# A minibinder against a bacterial surface-adhesin protein E-like domain

A glutamate on the target's last helix stood out in this site: it lay beside a run of hydrophobic side chains, and a lysine, a tyrosine and an arginine of the starting binder converged on it. The target was a bacterial surface-adhesin protein E-like domain-containing protein, and the binder was an 83-residue, three-helix minibinder. All structures and binding outcomes described here were predicted by computation, and none was measured in an assay.

Target sequence: MKNIFIMSLFAFFVASSVSEGADWLHFVDSMQGDRCYIDVDSIERTAPDTMKVIRKVEPEHSQDIASLVSSLEMDCKGSRIKSIEETTYFKNGTTQTSRGNNQFRKINPDDLDEALLELVCSLKKM

Starting binder: QDEILEEILQLVNALIDILEEIRDDNDDDDDLREDISALIDFLESMKETIKKYMKRTHNFNVPTLFIARLELFFRLFEKVMSQ

Predicted starting complex, target first:
């Protein structure tokens, strides 16, 4: 019974991972219905308390934006986040890339950025 | 509402028990034991976060967050056990 239960859970999660073209993991939805993903293969520890990740947001109620992709750095000890680069993918197929402000800011409690911090920083010791 | 989180918490507890059994069965493999301990720590951290969010209102869908953490756990577990 224990082996069958583990194999069933394993098959479920492996099948989900294999079905993705890009390795986007859906990790949270905003109350407005925006869908938030991380690129699992992008997760990198760059210093003892610093993590990098690429995040995608698919806004529910935008007429012209299909997704926003951000390269982010996270200070796990200070609960701070920094945007390095942002790419906007428009529904008409065009894109725009811009530099982030490249300054750490404090993460507000109960914010989507807190959910991101807790997810990415849970991998810090791995 | 909190019923889903309680079910996830029960699953996490069961996964920790299984990992502890695997660790107890491998006394002679220090590297495996260290990796299993890291997986247990990952799950224990998840439990603390579940309990935190059960006490608070949030601007996001909480069960989705923990399903994502379970997905990451199983990817890590597969890597550890395939060595």
């Amino acid at each position: 019974m224990k082996n069958i239960f583990i194999m069933s859970l394993f098959a479920f999660f492996v099948a989900s991972s294999v079905s993705e073209g890009a390795d986007w993991l859906h990790f949270v939805d905003s109350m407005q219905g925006d869908r938030c993903y991380i690129d699992v293969d992008s997760i990198e520890r760059t210093a003892p308390d610093t993590m990098k990740v690429i995040r995608k947001v698919e806004p529910e109620h935008s007429q012209d934006i299909a997704s926003l992709v951000s390269s982010l750095e996270m200070d796990c000890k200070g609960s701070r986040i920094k945007s390095i680069e942002e790419t906007t993918y428009f529904k008409n197929g065009t894109t725009q890339t811009s530099r982030g402000n490249n300054q750490f800011r404090k993460i507000n409690p109960d914010d989507l950025d807190e959910a991101l911090l807790e997810l990415v920083c849970s991998l810090k010791k791995m | 509402q909190d019923e889903i989180l309680e079910e996830i918490l029960q699953l996490v507890n069961a996964l920790i028990d299984i990992l502890e059994e695997i660790r107890d069965d491998n006394d002679d493999d220090d590297d495996l034991r260290e990796d299993i301990s890291a997986l247990i720590d990952f799950l224990e951290s998840m439990k603390e976060t579940i309990k935190k969010y059960m006490k608070r209102t949030h601007n996001f869908n909480v069960p989705t967050l923990f399903i994502a953490r379970l997905e990451l756990f199983f990817r890590l577990f597969e890597k550890v056990m395939s060595q």

That glutamate, target Glu118, belonged to an acidic patch with Asp110 and Glu114. The binder's loop before helix 3 paired its backbone with target Asp29 and Met31, along the edge of a strand. Helices 1 and 3 of the binder covered the target's hydrophobic N-terminal helix. In each round, a script chose mutations and applied them to the running best.

Round 1. The interaction between the target and the I18F variant was predicted to be essentially unaffected. In binder helix 1, Ile18 had rested against target Lys2 and Ile6, and the phenyl ring met Asn3 and Ile6. The larger side chain apparently traded one peripheral contact for another, and the starting design remained the running best.

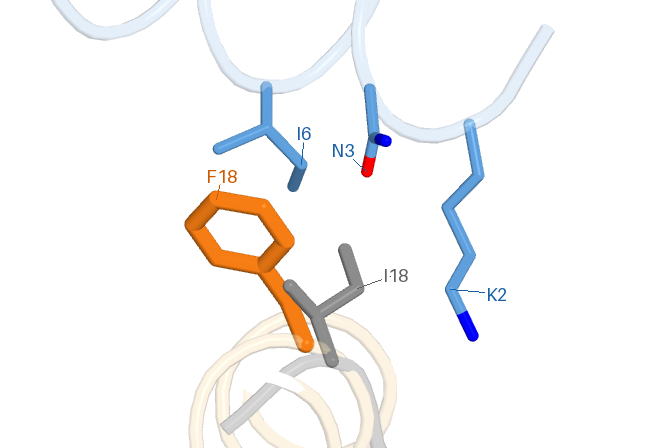
I18F beside target Lys2, Asn3 and Ile6, with the old side chain gray, the new one orange and target residues blue. Dashes in these pictures mark polar contacts in a single prediction; the text goes by what most predictions agree on, which may be fewer bonds.

Round 2. R69W greatly strengthened predicted binding to the target. Arg69, in binder helix 3, had formed a salt bridge and a hydrogen bond with target Glu118 and touched Leu119. Tryptophan gave up the polar bonds but lay across Glu118, Leu119 and Ser122, while binder Asp41, Ser45 and Thr49 gained contacts nearby. The broad indole probably fitted this helical face better and helped helix 2 settle against it. The mutation was carried forward.

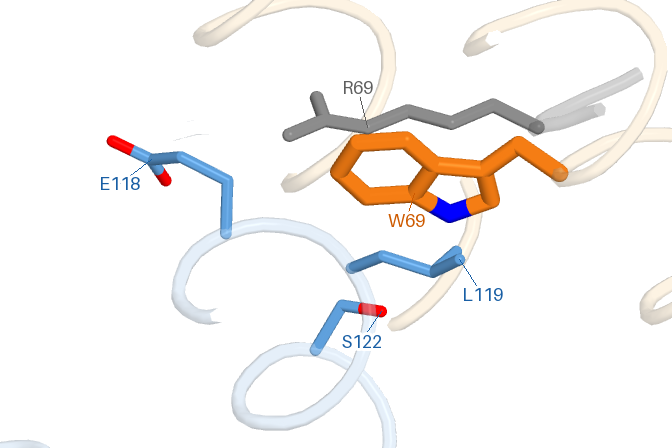
R69W with target Glu118, Leu119 and Ser122.

Round 3. With R75M, the modelled complex stayed about as stable as before. Arg75 of binder helix 3 had only grazed target Val40, whereas methionine packed against it. A nonpolar side chain suited that neighbor chemically, but it brought no clear advantage and was not retained.

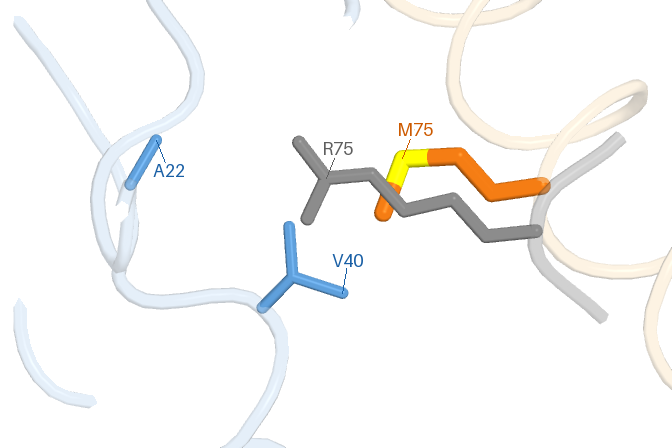
R75M near target Ala22 and Val40.

Round 4. With T64Q in place, predicted binding stayed level. At the start of binder helix 3, Thr64 had touched target Val28. Glutamine kept that contact and hydrogen-bonded to His26 and the backbone of Asp29. However, binder Leu65 lost its backbone bond to target Phe27, which may have offset the gain. The running best was unchanged.

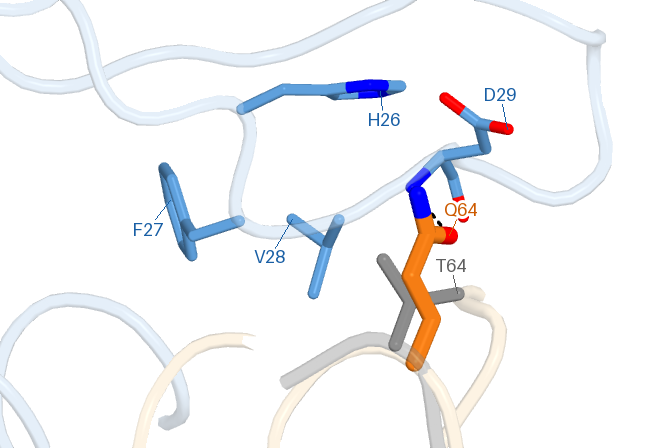
T64Q along target His26, Phe27, Val28 and Asp29.

Round 5. The loop mutation F60I in the binder left computed binding to the target much as it was. Phe60 had nestled among target Val28, Asp110, Asp111, Leu112 and Ala115, while isoleucine merely brushed Asp29 and Met31. The contacts did not explain why so much lost packing cost so little. Phe60 was kept.

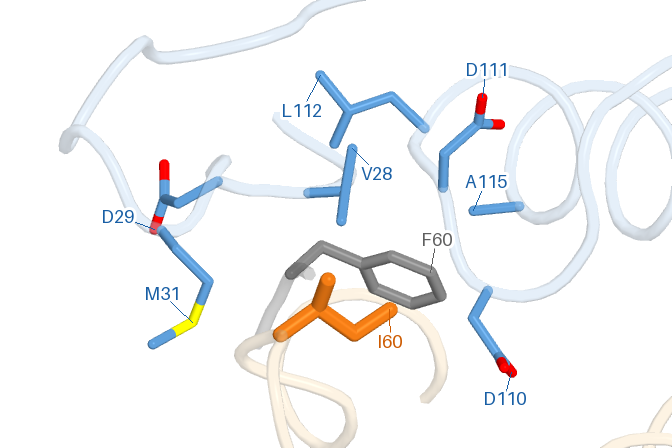
F60I among target Val28, Asp29, Met31, Leu112 and Ala115.

Round 6. The predicted interaction between the target and the E71R variant was little affected. Like the glutamate it replaced in binder helix 3, arginine lay against target Phe13 and Leu25, and it added a salt bridge to Glu20. Ion pairs often barely repay the cost of shedding water, which may have applied here. The mutation was set aside.

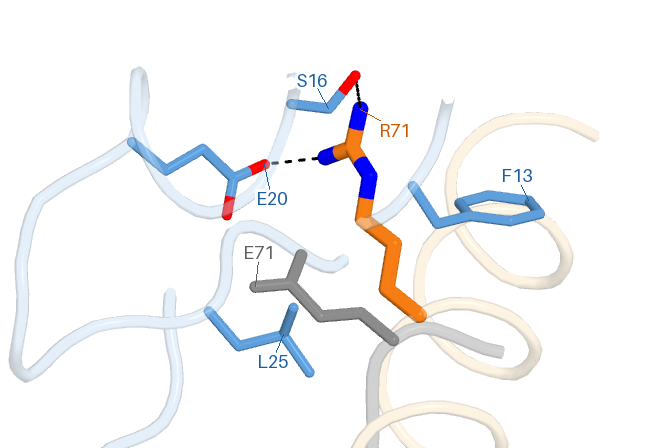
E71R with target Phe13, Ser16, Glu20 and Leu25.

Round 7. Together, T64Q, A68G and R75M strengthened predicted binding to the target. Binder Gln64 hydrogen-bonded to target His26 and to both the side chain and backbone of Asp29, and Met75 settled on target Val40. Glycine surrendered most of the alanine's contact with target Leu25 and Phe27, while binder Leu65 exchanged its backbone bond to Phe27 for packing. T64Q and R75M had each been neutral, and A68G was never tried alone, so the gain could be assigned only to the combination. All three joined Trp69 in the running best.

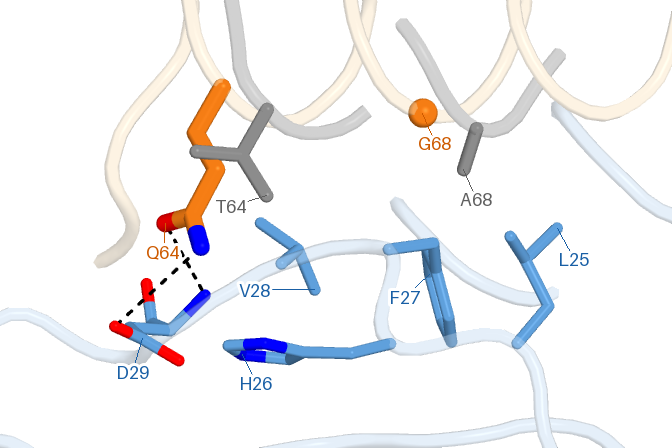
T64Q and A68G beside the target strand from Leu25 to Asp29.

Round 8. Owing to I18E, N61R and W69R, the modelled complex weakened sharply. Binder Glu18 touched target Ile6, and Arg61 preserved the loop's backbone bond to target Asp29. Arg69 reached target Leu119 and the Ala115 backbone but no longer covered Glu118 or Ser122, and binder Ser45 and Thr49 lost their hold. This partial reversal of round 2 made the missing indole the likeliest cause. The variant was dropped.

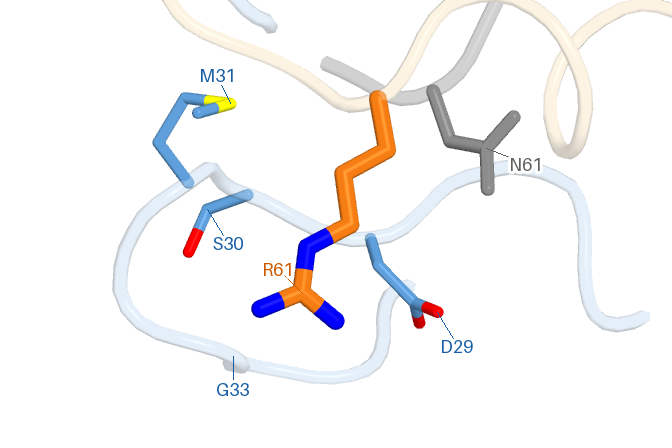
N61R near target Asp29, Ser30, Met31 and Gly33.

Round 9. With F60M in place, computed binding held level. Methionine retained the ring's contacts with target Val28, Asp111, Leu112 and Ala115, though not Asp110. Taken with F60I, this suggested that the binder loop did not require an aromatic residue here. The running best stood.

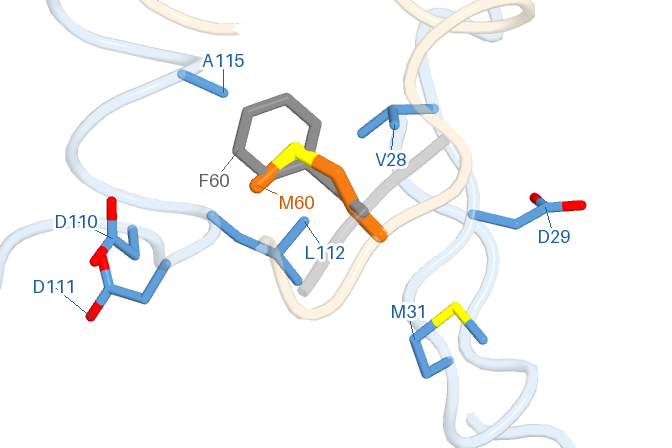
F60M with target Val28, Asp110, Asp111, Leu112 and Ala115.

Round 10. The triple mutation L11A, L39F and F60Y in the binder weakened predicted binding to the target. In helix 1, Leu11 had covered target Phe5, Ile6 and Leu9, a patch that alanine scarcely reached. In helix 2, Phe39 met target Met126 as leucine had. Tyr60 kept the loop's packing and added a hydrogen bond to target Glu114. Either lost hydrophobic cover or the cost of burying a hydroxyl could have contributed, and none of the mutations was kept.

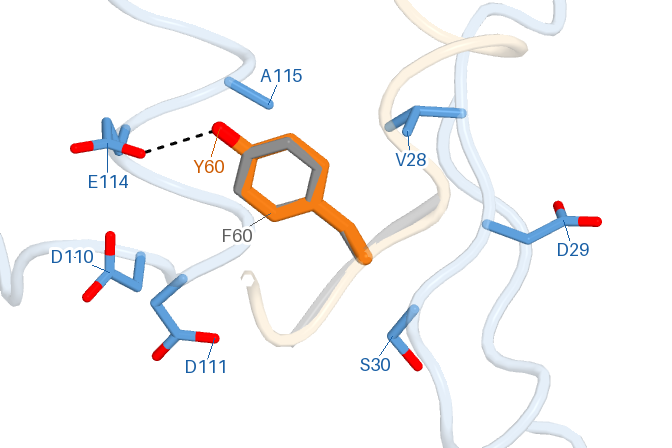
F60Y with target Val28, Asp110, Asp111, Glu114 and Ala115.

Round 11. The interaction between the target and the T57I, L65Y, G68A variant was computed to be about the same. Binder residue 57 remained at the fringe of target Asp110. Tyr65 kept the leucine's contacts with target Phe27 and Ala115, adding Val28 and a bond to the Ala115 backbone, and the restored Ala68 touched target Phe27. Glycine thus seemed dispensable at 68, at least in this company. The running best did not change.

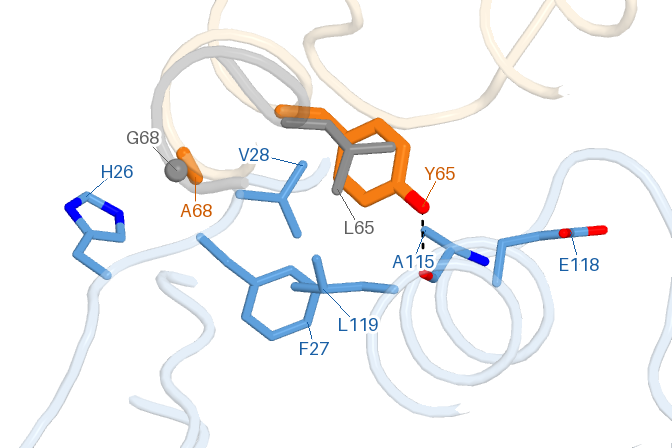
L65Y and G68A with target Phe27, Val28, Ala115 and Leu119.

Round 12. I18T left predicted binding to the target essentially unchanged. Binder Ile18 now only skimmed target Ile6, and threonine made similarly faint contact with Asn3. Since both a large aromatic and a small polar residue had been tolerated, the position probably contributed little. Isoleucine stayed.

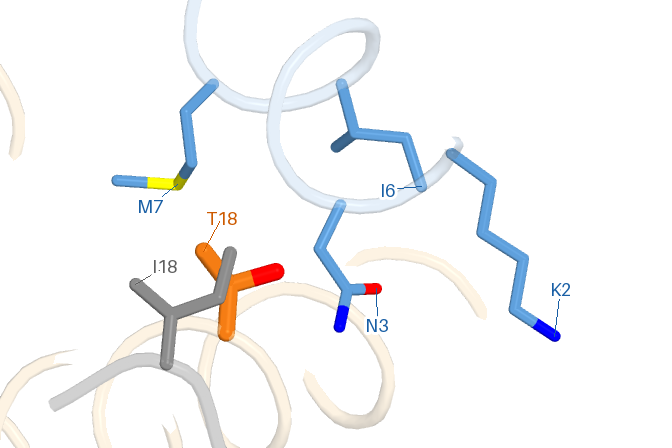
I18T near target Lys2, Asn3, Ile6 and Met7.

Round 13. Owing to D41P, F60Y and Q64S, the complex was predicted to weaken greatly. Proline removed the salt bridge from binder Asp41 to target Lys125 and, lacking an amide hydrogen, may have distorted helix 2. Ser64 held the backbone of target Asp29 but lost the glutamine's bonds to the His26 and Asp29 side chains. Tyr60 again bonded to target Glu114. The loss could not be apportioned among the three, and the variant was discarded.

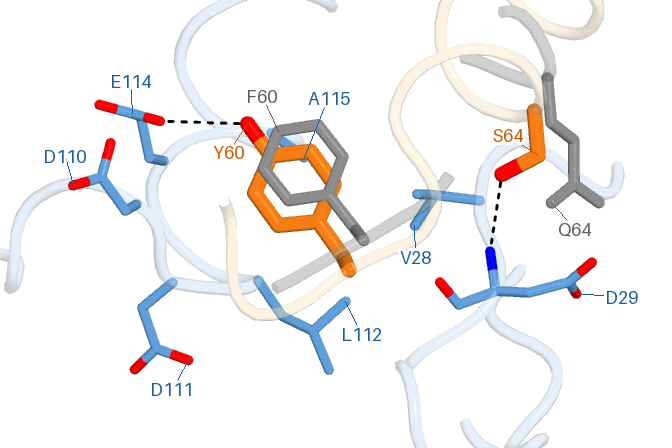
F60Y and Q64S with target Val28, Asp29, Asp110 and Glu114.

Round 14. With Y53R, L65V and F74L in place, predicted binding fell. In binder helix 2, Tyr53 had packed against and hydrogen-bonded to target Glu114, whereas arginine formed salt bridges with Asp110, Glu114 and Glu118. Val65 touched target Val28 in place of Phe27, and Leu74 moved from target Phe10 and Phe13 to Ala11 and Val14. Helix 2 also lost contacts farther along the site. The added charge pairing apparently did not make up for the disturbed packing, and the running best was retained.

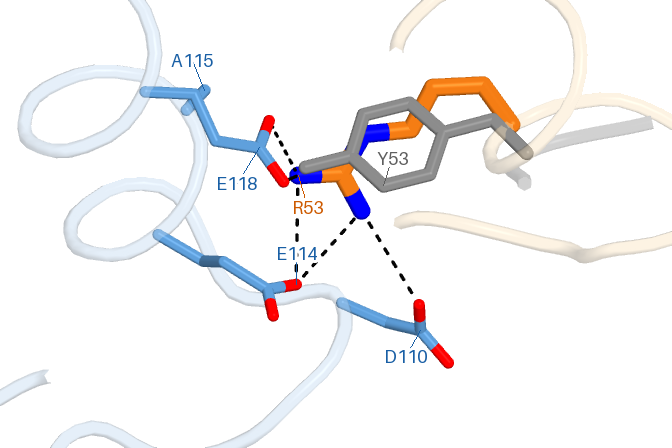
Y53R facing target Asp110, Glu114, Ala115 and Glu118.

Round 15. The helical mutations L11V, W69Q and L70I in the binder severely weakened computed binding to the target. Gln69 touched target Leu119 and bonded to the Glu118 backbone, but neither it nor binder Ser45 packed against target Ser122. Val11 and Ile70 both left their former partners for target Phe10, suggesting a shift of the target's N-terminal helix. The result fitted a need for the indole without isolating it, and nothing was carried forward.

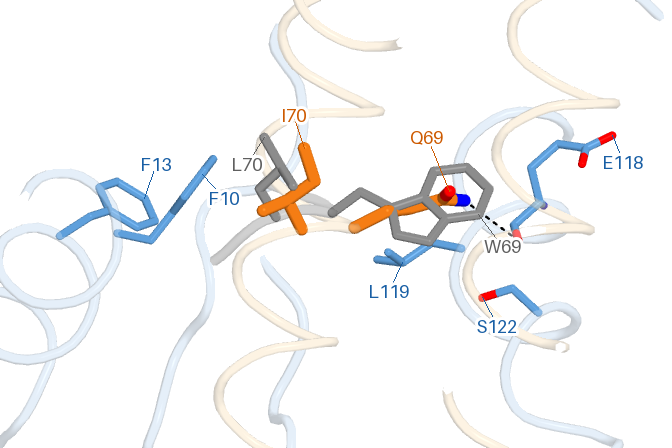
W69Q and L70I with target Phe10, Phe13, Glu118, Leu119 and Ser122.

Round 16. The predicted interaction between the target and the S45Y, F60H, W69K variant suffered greatly. Binder Ser45 and Trp69 had shared target Ser122, and Phe60 had lain between the target's strand and last helix. The variant could not be placed on the target reliably, so no new contacts were available to explain the result. Losing the indole while enlarging its neighbor was a plausible cause. The variant was rejected.

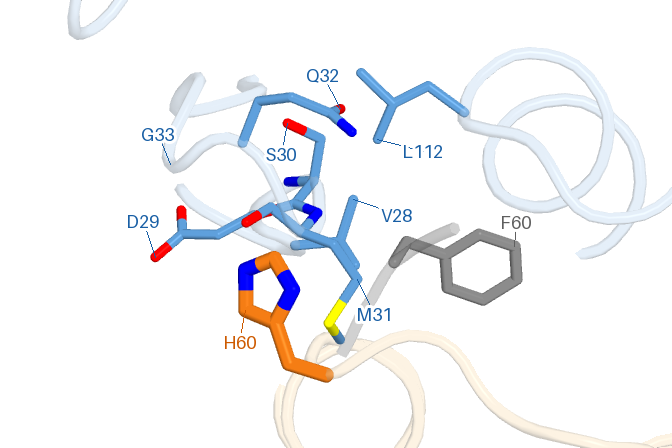
F60H, with the variant laid onto the earlier design's pose, near target Val28, Asp29, Met31 and Leu112.

Round 17. L11R, L39F and F74L left modelled binding to the target about unchanged. Binder Arg11 found no lasting partner, Phe39 stayed on target Met126, and Leu74 kept target Phe13 while losing Phe10. The packing of binder Leu11 therefore seemed expendable. This tolerance cast suspicion on F60Y in round 10, and on Y53R or L65V in round 14, without proving either case. The running best remained in place.

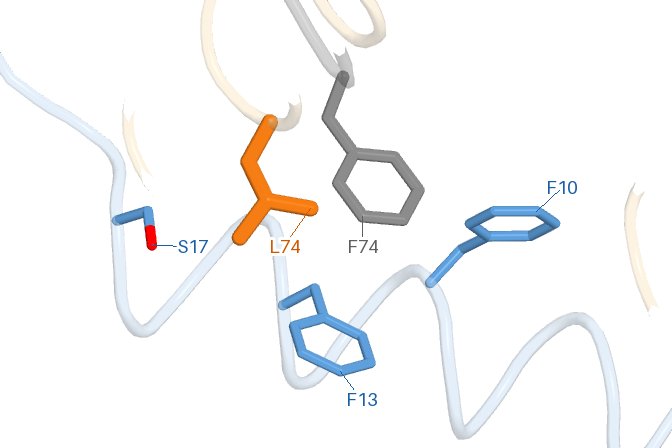
F74L beside target Phe10, Phe13 and Ser17.

Round 18. Owing to N59M, N61S and L65M, the modelled complex became much weaker. The binder loop kept its backbone bonds to target Asp29, Met31 and Asp110, but Met59 lost the asparagine's hydrogen bond to target Gln32 and lay against the acidic Asp110 and Asp111. Met65 left target Phe27 for Glu118, and binder Leu39, Ser45 and Thr49 lost contacts. Preserved backbone pairing was evidently insufficient, perhaps because nonpolar side chains now covered charged groups. These mutations were not adopted.

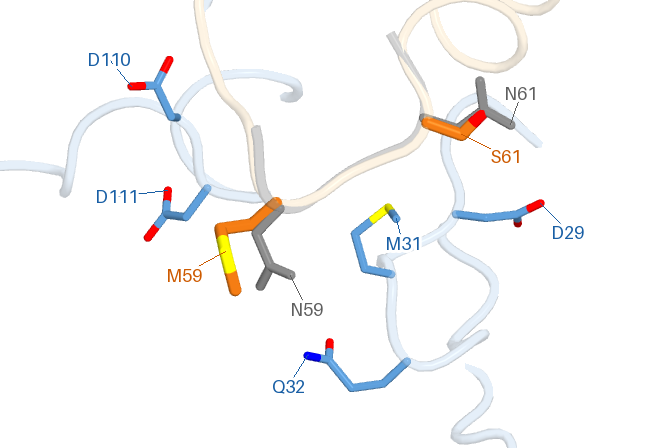
N59M and N61S with target Asp29, Met31, Gln32, Asp110 and Asp111.

The best design overall came from round 7. It carried T64Q, A68G, R69W and R75M, had a confidently modelled interface, and was predicted to bind far better than the starting binder.

Final binder: QDEILEEILQLVNALIDILEEIRDDNDDDDDLREDISALIDFLESMKETIKKYMKRTHNFNVPQLFIGWLELFFMLFEKVMSQ

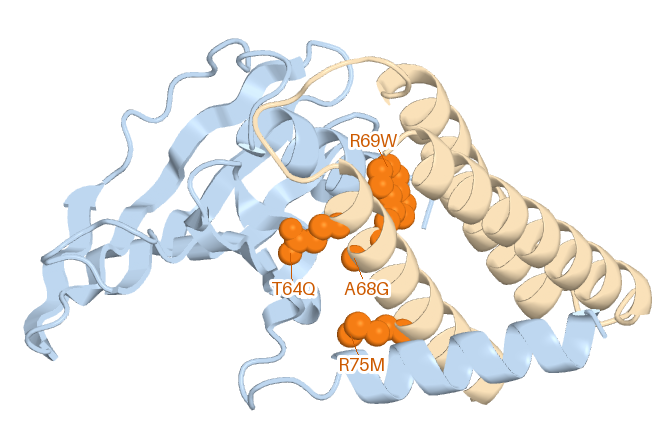
The whole final complex, with the target pale blue, the binder pale orange and the side chains that differ from the start as orange spheres.

Above all, the predictions favored tryptophan at binder position 69, spread across target Glu118, Leu119 and Ser122, with helix 2 seated alongside through Asp41, Ser45 and Thr49. It was the only mutation to improve predicted binding alone, and every variant that replaced it fared far worse, although each carried other changes. The predictions also favored a long hydrogen-bonding side chain at 64, facing target His26 and Asp29, when combined with glycine at 68 and methionine at 75 against target Val40.

Along the target strand, the favored design kept binder Asn59 and Asn61 paired to the backbone, a nonpolar residue at 60, and a side chain at 65 that reached target Phe27, as leucine and tyrosine did. Binder positions 18 and 71, and probably 11, 39 and 74, allowed more latitude. On the less certain evidence of combined mutations, the predictions argued against proline in helix 2, tyrosine at 60, a shortened side chain at 64, methionine against the acidic patch, and salt bridges gained at the expense of packing.